Q: The target is a Bacteroidota phosphoesterase: MKRIGLLSDTHAYWDERYIKYFSECDEIWHAGDIGSMEIVDKFQSFKPFRAVYGNIDGQDIRAIYSKHLRFTVEGADIWMTHIGGYPGKYDREVIPEIYRNPPDLFISGHSHILKVLYDKTLKLLHINPGAAGKYGFHKKRTLVRFTIDNKMFKDLEVIELGEK

The starting antibody Fv, numbered sequentially along each chain, is: VH: EVQLVQSGAEVKKPGSSVKVSCKASGYTSTRYTVSWVRQAPGQGLEWMGEIYPFFDVAYYAQKFQGRVTITADESTSTAYMELSSLRSEDTAVYYCARRAFDDDNWEEYWGQGTLVTVSS VL: NFMLTQPHSVSESPGKTVTISCTRSSGSIDDSYVQWYQQRPGSAPTTVIYRDSNRASGVPDRFSGSIDSSSNSASLTISGLKTEDEADYYCQSTDLFTQGIVFGGGTKLTVL

The predicted pose of the binder on its target:
């Protein structure tokens, strides 16, 4: 099984609580709008790190990470992208592929709004971890942890970091 | 302390463009936004867009997509708003607003406003 | 985008208390912070309340902001009304889906 720490929209803000709450995770996933290479370097030195770039990410981050990441963990098919929408309102760029080849888990960020939804038509779980950073328009800061075991997603936790 | 000074009033013809400047003076945070807000005579406040200079990212109201461009020059502490294809209904006072949002410093400042009159 | 609805005008006597409402049409008022601005004729707006309930520097403590999650609204309350409080008042929040700032339609406060 694999324990996943998931966050998004750090906007170049480092919070030591990311380390604290993700200390027992096996991998860290970042759904974009990282904001600076300092954030990348800190996560990479901490644990295995997967990321996509978001709309505020500069050329240094875009040279390393892709807009879309499709990968497998514990037999589960994962698709992570920053601007992806959510069940019933998927982003225009996502619509053709997600309906043709739906993943088991679809992760997006961007909206800064925590969502955990199941798409019954596509039989996929959707997670937006909300915003972890302090800069921007969002009021609440969140992290998400969950476990992947034999294609199953379980033990999902929302961690509220307080108001920004 | 911190002061936002906007460029002077302008009279424009329909179909032309206007570029309004907003210069900040005094010590300011590096983490801030500059919003552009207009107010037609006797009307309320209407947000046009804003820029995050640190990230070099701008956001625009749907109504102004394709007509408005917001830029910033950090070396001169000046933000710019350019509105193209002007019409008579674009006659308004145009404000810039600068908001720092560091944890320690929620500071917000408004420029004096720039009247743009669009007449034939 | 959501809308922020304010009453067009309110009036009250000096020394009394007035509350100006700001109701969000869709999504939750709790998703993002609400600011309040005061604007006198011929002047730029000035911040009265930021982050739901914090008074801006120099704003008297008779001004207060609050959030009511059950009615999906914010309120600006001015107690001990003075004639100098006569102005237009705007609420403002952010649509996190569009990254856009939304102003309420404004409320003209008359102090009789």
């Amino acid at each position: 099984m694999k324990r996943i720490g998931l966050l998004s929209d750090t906007h170049a803000y480092w919070d030591e609580r990311y380390i604290k709450y993700f200390s027992e995770c096996d991998e860290i996933w970042h759904a974009g709008d990282i904001g600076s290479m300092e954030i990348v370097d800190k996560f990479q030195s901490f644990k295995p790190f997967r990321a996509v770039y978001g709309n505020i990410d500069g050329q240094d981050i875009r040279a390393i990470y892709s807009k879309h990441l499709r990968f497998t963990v514990e037999g589960a098919d994962i698709w992570m992208t920053h601007i992806g929408g959510y069940p019933g309102k998927y982003d225009r760029e996502v619509i053709p592929e997600i309906y043709r080849n739906p993943p088991d888990l679809f992760i997006s960020g961007h909206s800064h709004i925590l969502k955990v939804l199941y798409d019954k038509t596509l039989k996929l779980l959707h997670i937006n971890p909300g915003a972890a950073g302090k800069y921007g328009f969002h009021k609440k800061r969140t992290l998400v942890r969950f476990t992947i075991d034999n294609k199953m997603f379980k033990d999902l936790e929302v961690i509220e970091l307080g108001e920004k | 302390e911190v002061q936002l000074v906007q460029s002077g009033a302008e009279v424009k013809k329909p179909g032309s463009s206007v570029k309004v400047s907003c210069k900040a003076s005094g010590y300011t945070s590096t983490r801030y936004t500059v919003s552009w807000v207009r107010q037609a005579p006797g009307q309320g406040l209407e947000w046009m867009g804003e820029i995050y200079p640190f990230f070099d990212v701008a956001y625009y109201a749907q109504k102004f997509q394709g007509r408005v461009t917001i830029t910033a020059d950090e070396s001169t502490s000046t933000a710019y708003m350019e509105l193209s294809s002007l019409r008579s209904e674009d006659t308004a006072v145009y404000y810039c607003a600068r908001r720092a949002f560091d944890d320690d410093n929620w500071e917000e400042y408004w420029g004096q406003g720039t009247l743009v009159t669009v007449s034939s | 985008n959501f809308m922020l609805t304010q009453p067009h005008s309110v009036s009250e006597s000096p020394g009394k208390t007035v509350t100006i409402s700001c109701t969000r049409s869709s999504g939750s008022i709790d998703d993002s912070y609400v600011q309040w601005y005061q604007q006198r004729p011929g002047s730029a707006p000035t911040t009265v309340i930021y982050r739901d309930s914090n008074r801006a520097s120099g704003v008297p403590d008779r001004f207060s902001g609050s959030i009511d999650s059950s009615s999906n609204s914010a309120s600006l309350t001015i107690s001990g009304l003075k004639t100098e409080d006569e102005a237009d008042y705007y609420c403002q929040s952010t649509d996190l889906f569009t990254q856009g700032i939304v102003f309420g339609g404004g409320t003209k406060l008359t102090v009789l």

A: All structures and binding effects here are computed predictions, not measurements.

Q: Light-chain Leu96 rests against target Ile113, Phe137 and His138. What does phenylalanine in its place do to affinity?

A: Lowers it, in the prediction. No reliable pose emerges; perhaps the ring is too bulky here.

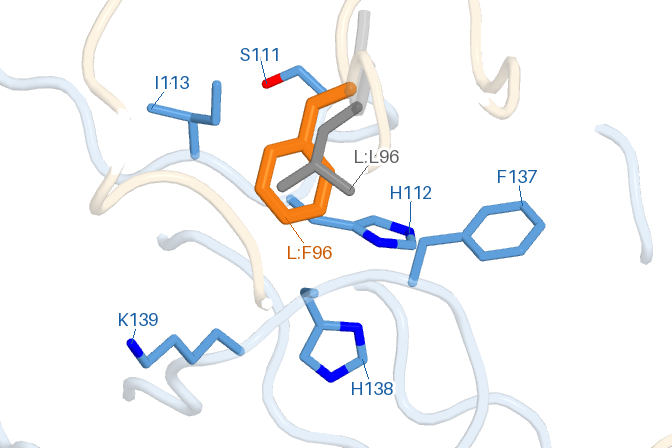
Phenylalanine (orange) in place of light-chain Leu96 (gray), overlaid on the earlier pose, with target Ile113, Phe137 and His138 (blue). Here and below, any dashes link polar atoms that lie close in one sampled model; the text counts only contacts that most of the models share.

Q: Light-chain Thr94 touches target Phe137. Is arginine in its place an improvement?

A: Yes, a predicted improvement, making this the working design. Arginine keeps that contact. The benefit may be indirect: heavy-chain Thr33 and Phe101 also reach Phe137, and heavy-chain Asp104 pairs with target Lys134.

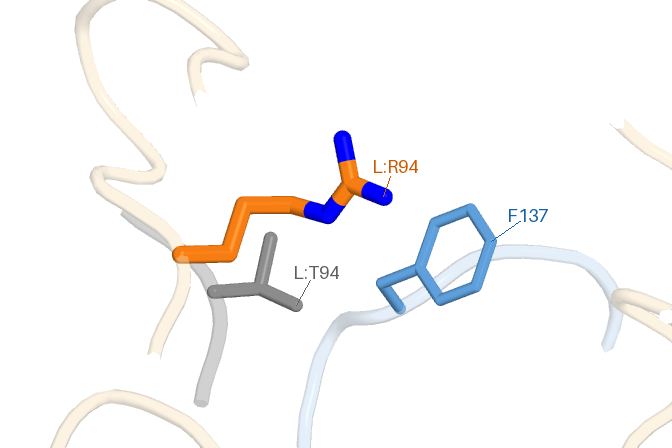
Arginine in place of light-chain Thr94, beside target Phe137.

Q: Heavy-chain Phe55 contacts target His11 and Ile56; light-chain Phe97 contacts target Tyr86. With leucine in place of Phe55 and glycine in place of Phe97, is binding tightened or loosened?

A: Loosened, by the look of the model, with the pose uncertain. Removing either ring could cost packing.

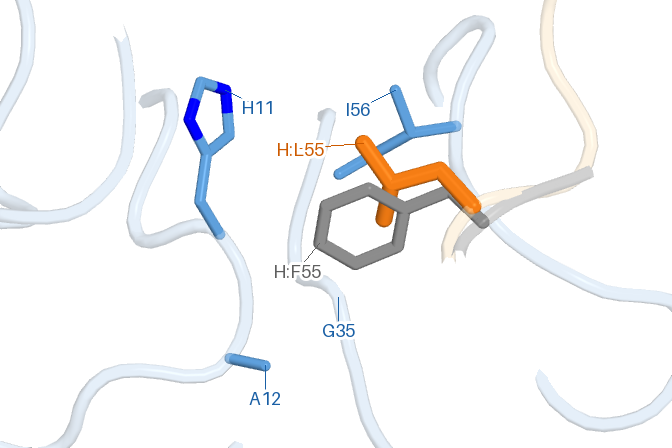
Leucine in place of heavy-chain Phe55, overlaid on the earlier pose near target His11 and Ile56.

Q: Light-chain Ser32 grazes target Lys139, while light-chain Arg94 meets target Phe137. Which way, if any, would leucine in place of Ser32 and alanine in place of Arg94 move binding?

A: Sharply upward, in the prediction; both carry forward. Leucine nestles against target Ile113, Phe137 and His138, alanine only brushes Phe137, and light-chain Tyr33 gains a backbone hydrogen bond to it. Covering this largely hydrophobic patch probably helps, though neither substitution can be credited alone.

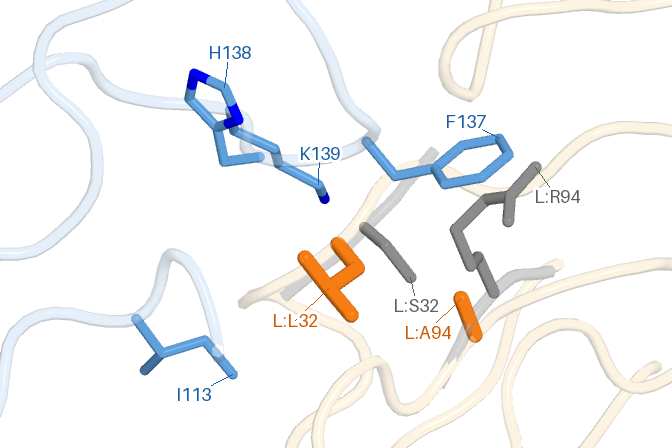
Leucine and alanine in place of light-chain Ser32 and Arg94, with target Ile113, Phe137, His138 and Lys139.

Q: Light-chain Asp31 lies against target Ile113. Is tyrosine in its place an improvement or a regression?

A: A predicted regression. Tyrosine keeps that contact and adds a backbone hydrogen bond to target Lys139, but lost packing elsewhere, on target Phe137 and Lys89, may outweigh it.

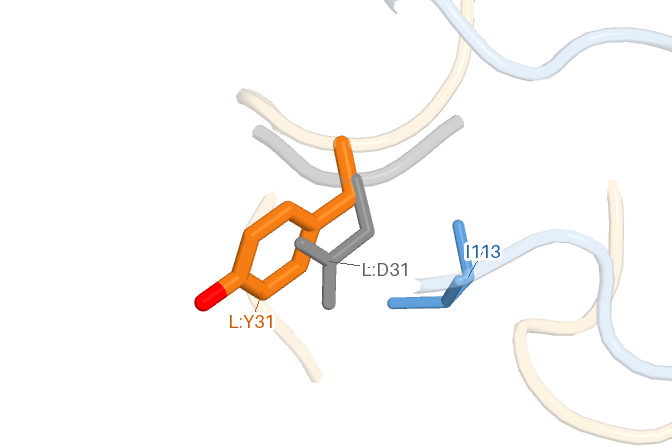
Tyrosine in place of light-chain Asp31, beside target Ile113.

Q: Heavy-chain Phe55 now sits against target His11, Ala12, Gly35 and Ile56. Does leucine in its place, alone, disrupt association?

A: Yes, severe disruption is predicted, without a dependable pose. Leucine is also hydrophobic, but probably cannot cover this surface as phenylalanine does.

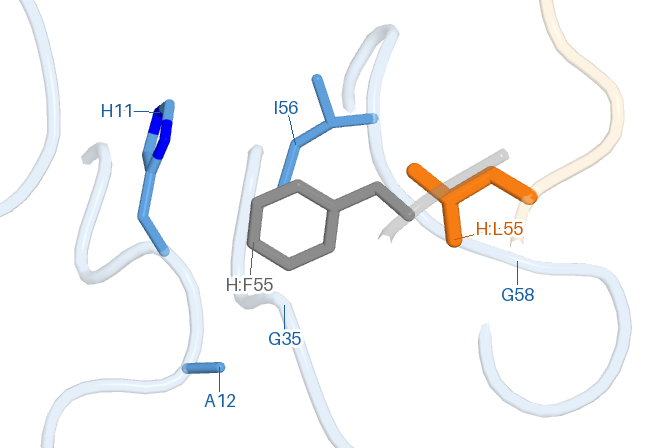
Leucine in place of heavy-chain Phe55, with target His11, Ala12, Gly35 and Ile56.

Q: Light-chain Phe97 now contacts target Gly85, Lys89 and Asp91, and light-chain Thr98 skims Lys89. What do valine in place of Phe97 and asparagine in place of Thr98 do to affinity?

A: Nothing meaningful; predicted affinity holds steady, and the working design stays. Valine's backbone hydrogen-bonds to target His110, while asparagine finds no lasting partner. That bond and a regained salt bridge from heavy-chain Asp104 to target Lys134 may offset the missing ring.

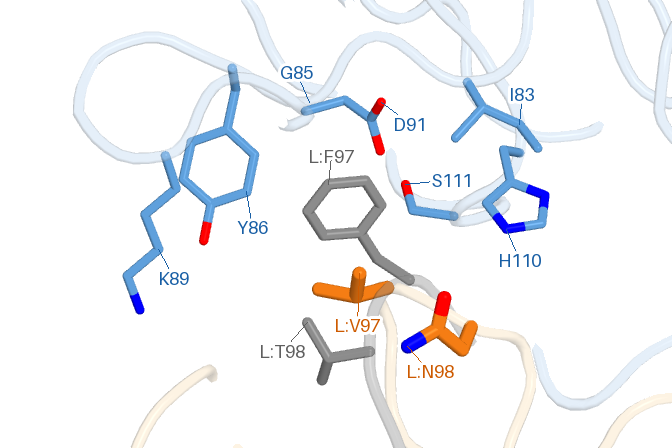
Valine and asparagine in place of light-chain Phe97 and Thr98, with target Gly85, Lys89, Asp91 and His110.

Q: Light-chain Tyr33 lies along target Phe137, His138 and Lys139. Is the candidate with aspartate in its place an improvement over the working design?

A: No, it's a large step backward, as modelled. Packing and the backbone hydrogen bond with Phe137 survive, but the other two contacts vanish, suggesting this target loop needs the ring's breadth.

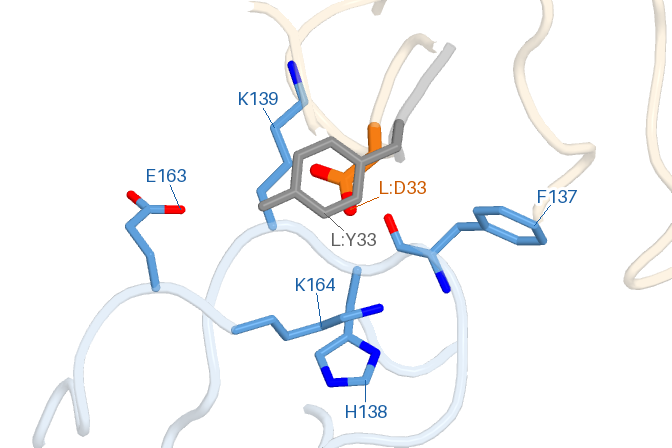
Aspartate in place of light-chain Tyr33, with target Phe137, His138 and Lys139.

Q: Heavy-chain Arg31 only just reaches target His11 and Ala12. With leucine in its place, is binding tightened or loosened?

A: Greatly loosened, going by the prediction. Leucine settles against Ala12, while light-chain Tyr33 and Phe97 lose packing with target Phe137 and Gly85, respectively. New polar bonds form elsewhere, though, so the contacts don't explain a drop this large.

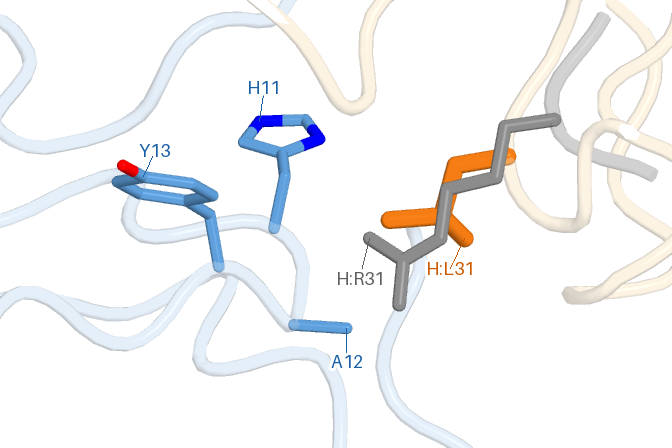
Leucine in place of heavy-chain Arg31, with target His11, Ala12 and Tyr13.

Q: Light-chain Asp52 forms a salt bridge with target Lys139, and light-chain Thr98 grazes target Lys89. In what direction, if any, would tryptophan in place of Asp52 and aspartate in place of Thr98 move binding?

A: Steeply downward, as computed. The antibody takes a different pose, with tryptophan against target Arg70 and the new aspartate lacking a stable contact. Losing the salt bridge may remove an anchor, but either substitution could contribute.

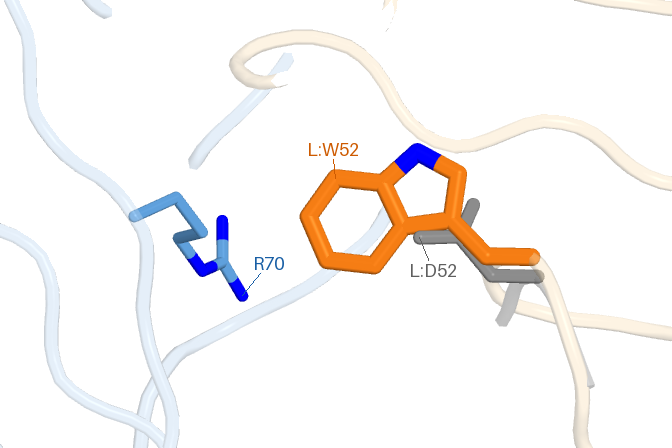
Tryptophan in place of light-chain Asp52, near target Arg70, with the earlier binder overlaid on the new pose.

Q: Heavy-chain Phe101 leans on target Tyr135. Is tyrosine in its place an improvement or a regression?

A: A regression, in the model. The ring still meets Tyr135, and the contacts offer no clear reason. The added hydroxyl may be costly to shield from water.

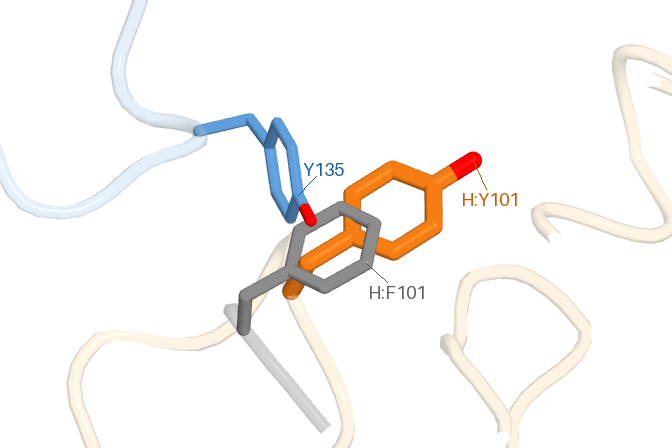
Tyrosine in place of heavy-chain Phe101, beside target Tyr135.

Q: Light-chain Leu96 now touches target Ser111 and His112, with its backbone hydrogen-bonded to target His110. Does glutamate in its place disrupt association?

A: No, predicted association is strongly promoted, and this candidate becomes the working design. Glutamate hydrogen-bonds to target Tyr86, light-chain Phe97 takes over the backbone bond to His110, and heavy-chain Asp104 pairs with target Lys134 again. With a tyrosine hydroxyl within reach, this position seems better served by a hydrogen-bond acceptor than by a purely hydrophobic side chain.

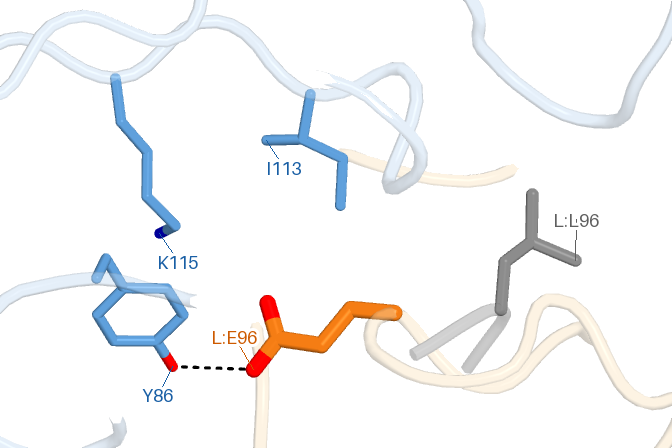
Glutamate in place of light-chain Leu96, near target Tyr86, Ile113 and Lys115, with the earlier binder overlaid on the new pose.

Q: Heavy-chain Phe55 still covers target His11, Ala12, Gly35 and Ile56. What does tyrosine in its place do to affinity?

A: Lowers it, according to the prediction. Of those partners, tyrosine keeps only Gly35. Taken with the leucine result, this suggests the site suits a flat ring but accommodates a hydroxyl poorly.

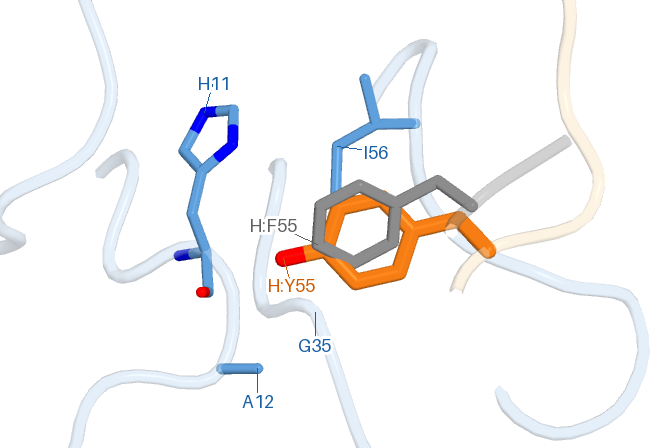
Tyrosine in place of heavy-chain Phe55, with target His11, Ala12, Gly35 and Ile56.

Q: Heavy-chain Tyr52 rests on target Tyr135. Is leucine in its place an improvement over the working design?

A: Yes, a computed improvement, and it is kept. Leucine holds the Tyr135 contact, while heavy-chain Trp106 reaches target Phe137 and light-chain Glu96 reaches target Ile113. Some packing is lost elsewhere, but the smaller side chain may let its neighbours settle better.

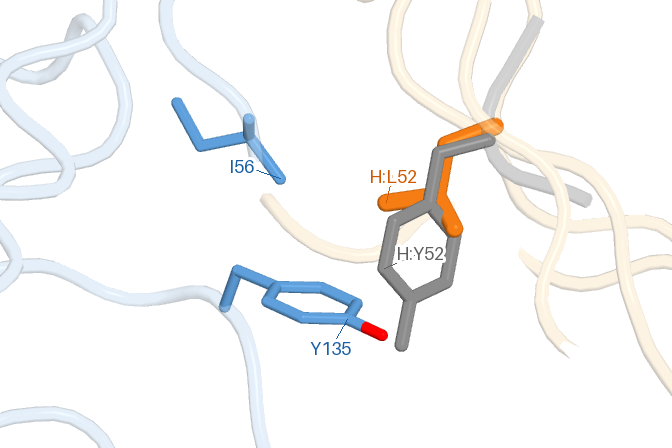
Leucine in place of heavy-chain Tyr52, with target Ile56 and Tyr135.

Q: Which candidate ranks best overall?

A: That last one: VH: EVQLVQSGAEVKKPGSSVKVSCKASGYTSTRYTVSWVRQAPGQGLEWMGEILPFFDVAYYAQKFQGRVTITADESTSTAYMELSSLRSEDTAVYYCARRAFDDDNWEEYWGQGTLVTVSS VL: NFMLTQPHSVSESPGKTVTISCTRSSGSIDDLYVQWYQQRPGSAPTTVIYRDSNRASGVPDRFSGSIDSSSNSASLTISGLKTEDEADYYCQSADEFTQGIVFGGGTKLTVL

It carries leucine in place of heavy-chain Tyr52, and leucine, alanine and glutamate in place of light-chain Ser32, Thr94 and Leu96. It is predicted to bind far better than the starting design, with a confidently modelled interface.

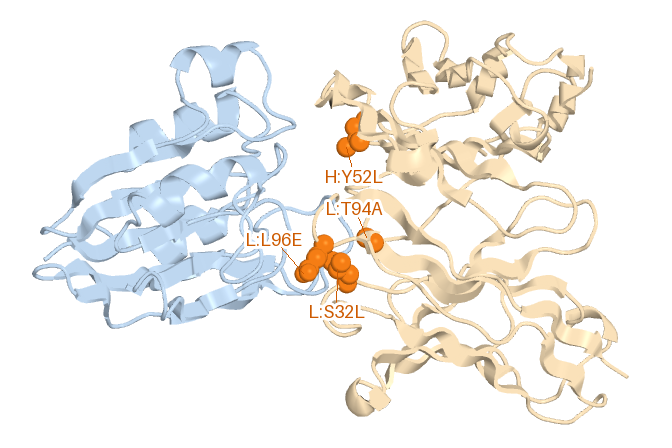
The final complex, target pale blue and antibody pale orange, with side chains that differ from the start as orange spheres.

Q: What does this target want from a binder?

A: The predictions favor hydrophobic cover for target Ile113, Tyr135 and Phe137. Light-chain Leu32, paired with a small Ala94, serves the Ile113 and Phe137 patch, while heavy-chain Leu52 and Phe101 meet Tyr135. They also favor a plain aromatic ring at heavy-chain position 55, against target His11 and Ile56, and the broad ring of light-chain Tyr33 along target His138 and Lys139.

Around that packing, they favor polar partners: light-chain Glu96 for target Tyr86, light-chain Asp52 for target Lys139, and heavy-chain Arg31, which ends up hydrogen-bonded to the backbone of target Ala12.

They disfavor tyrosine at heavy-chain positions 55 and 101, leucine at heavy-chain positions 31 and 55, aspartate at light-chain position 33, and the bulky rings tried at light-chain positions 31 and 96.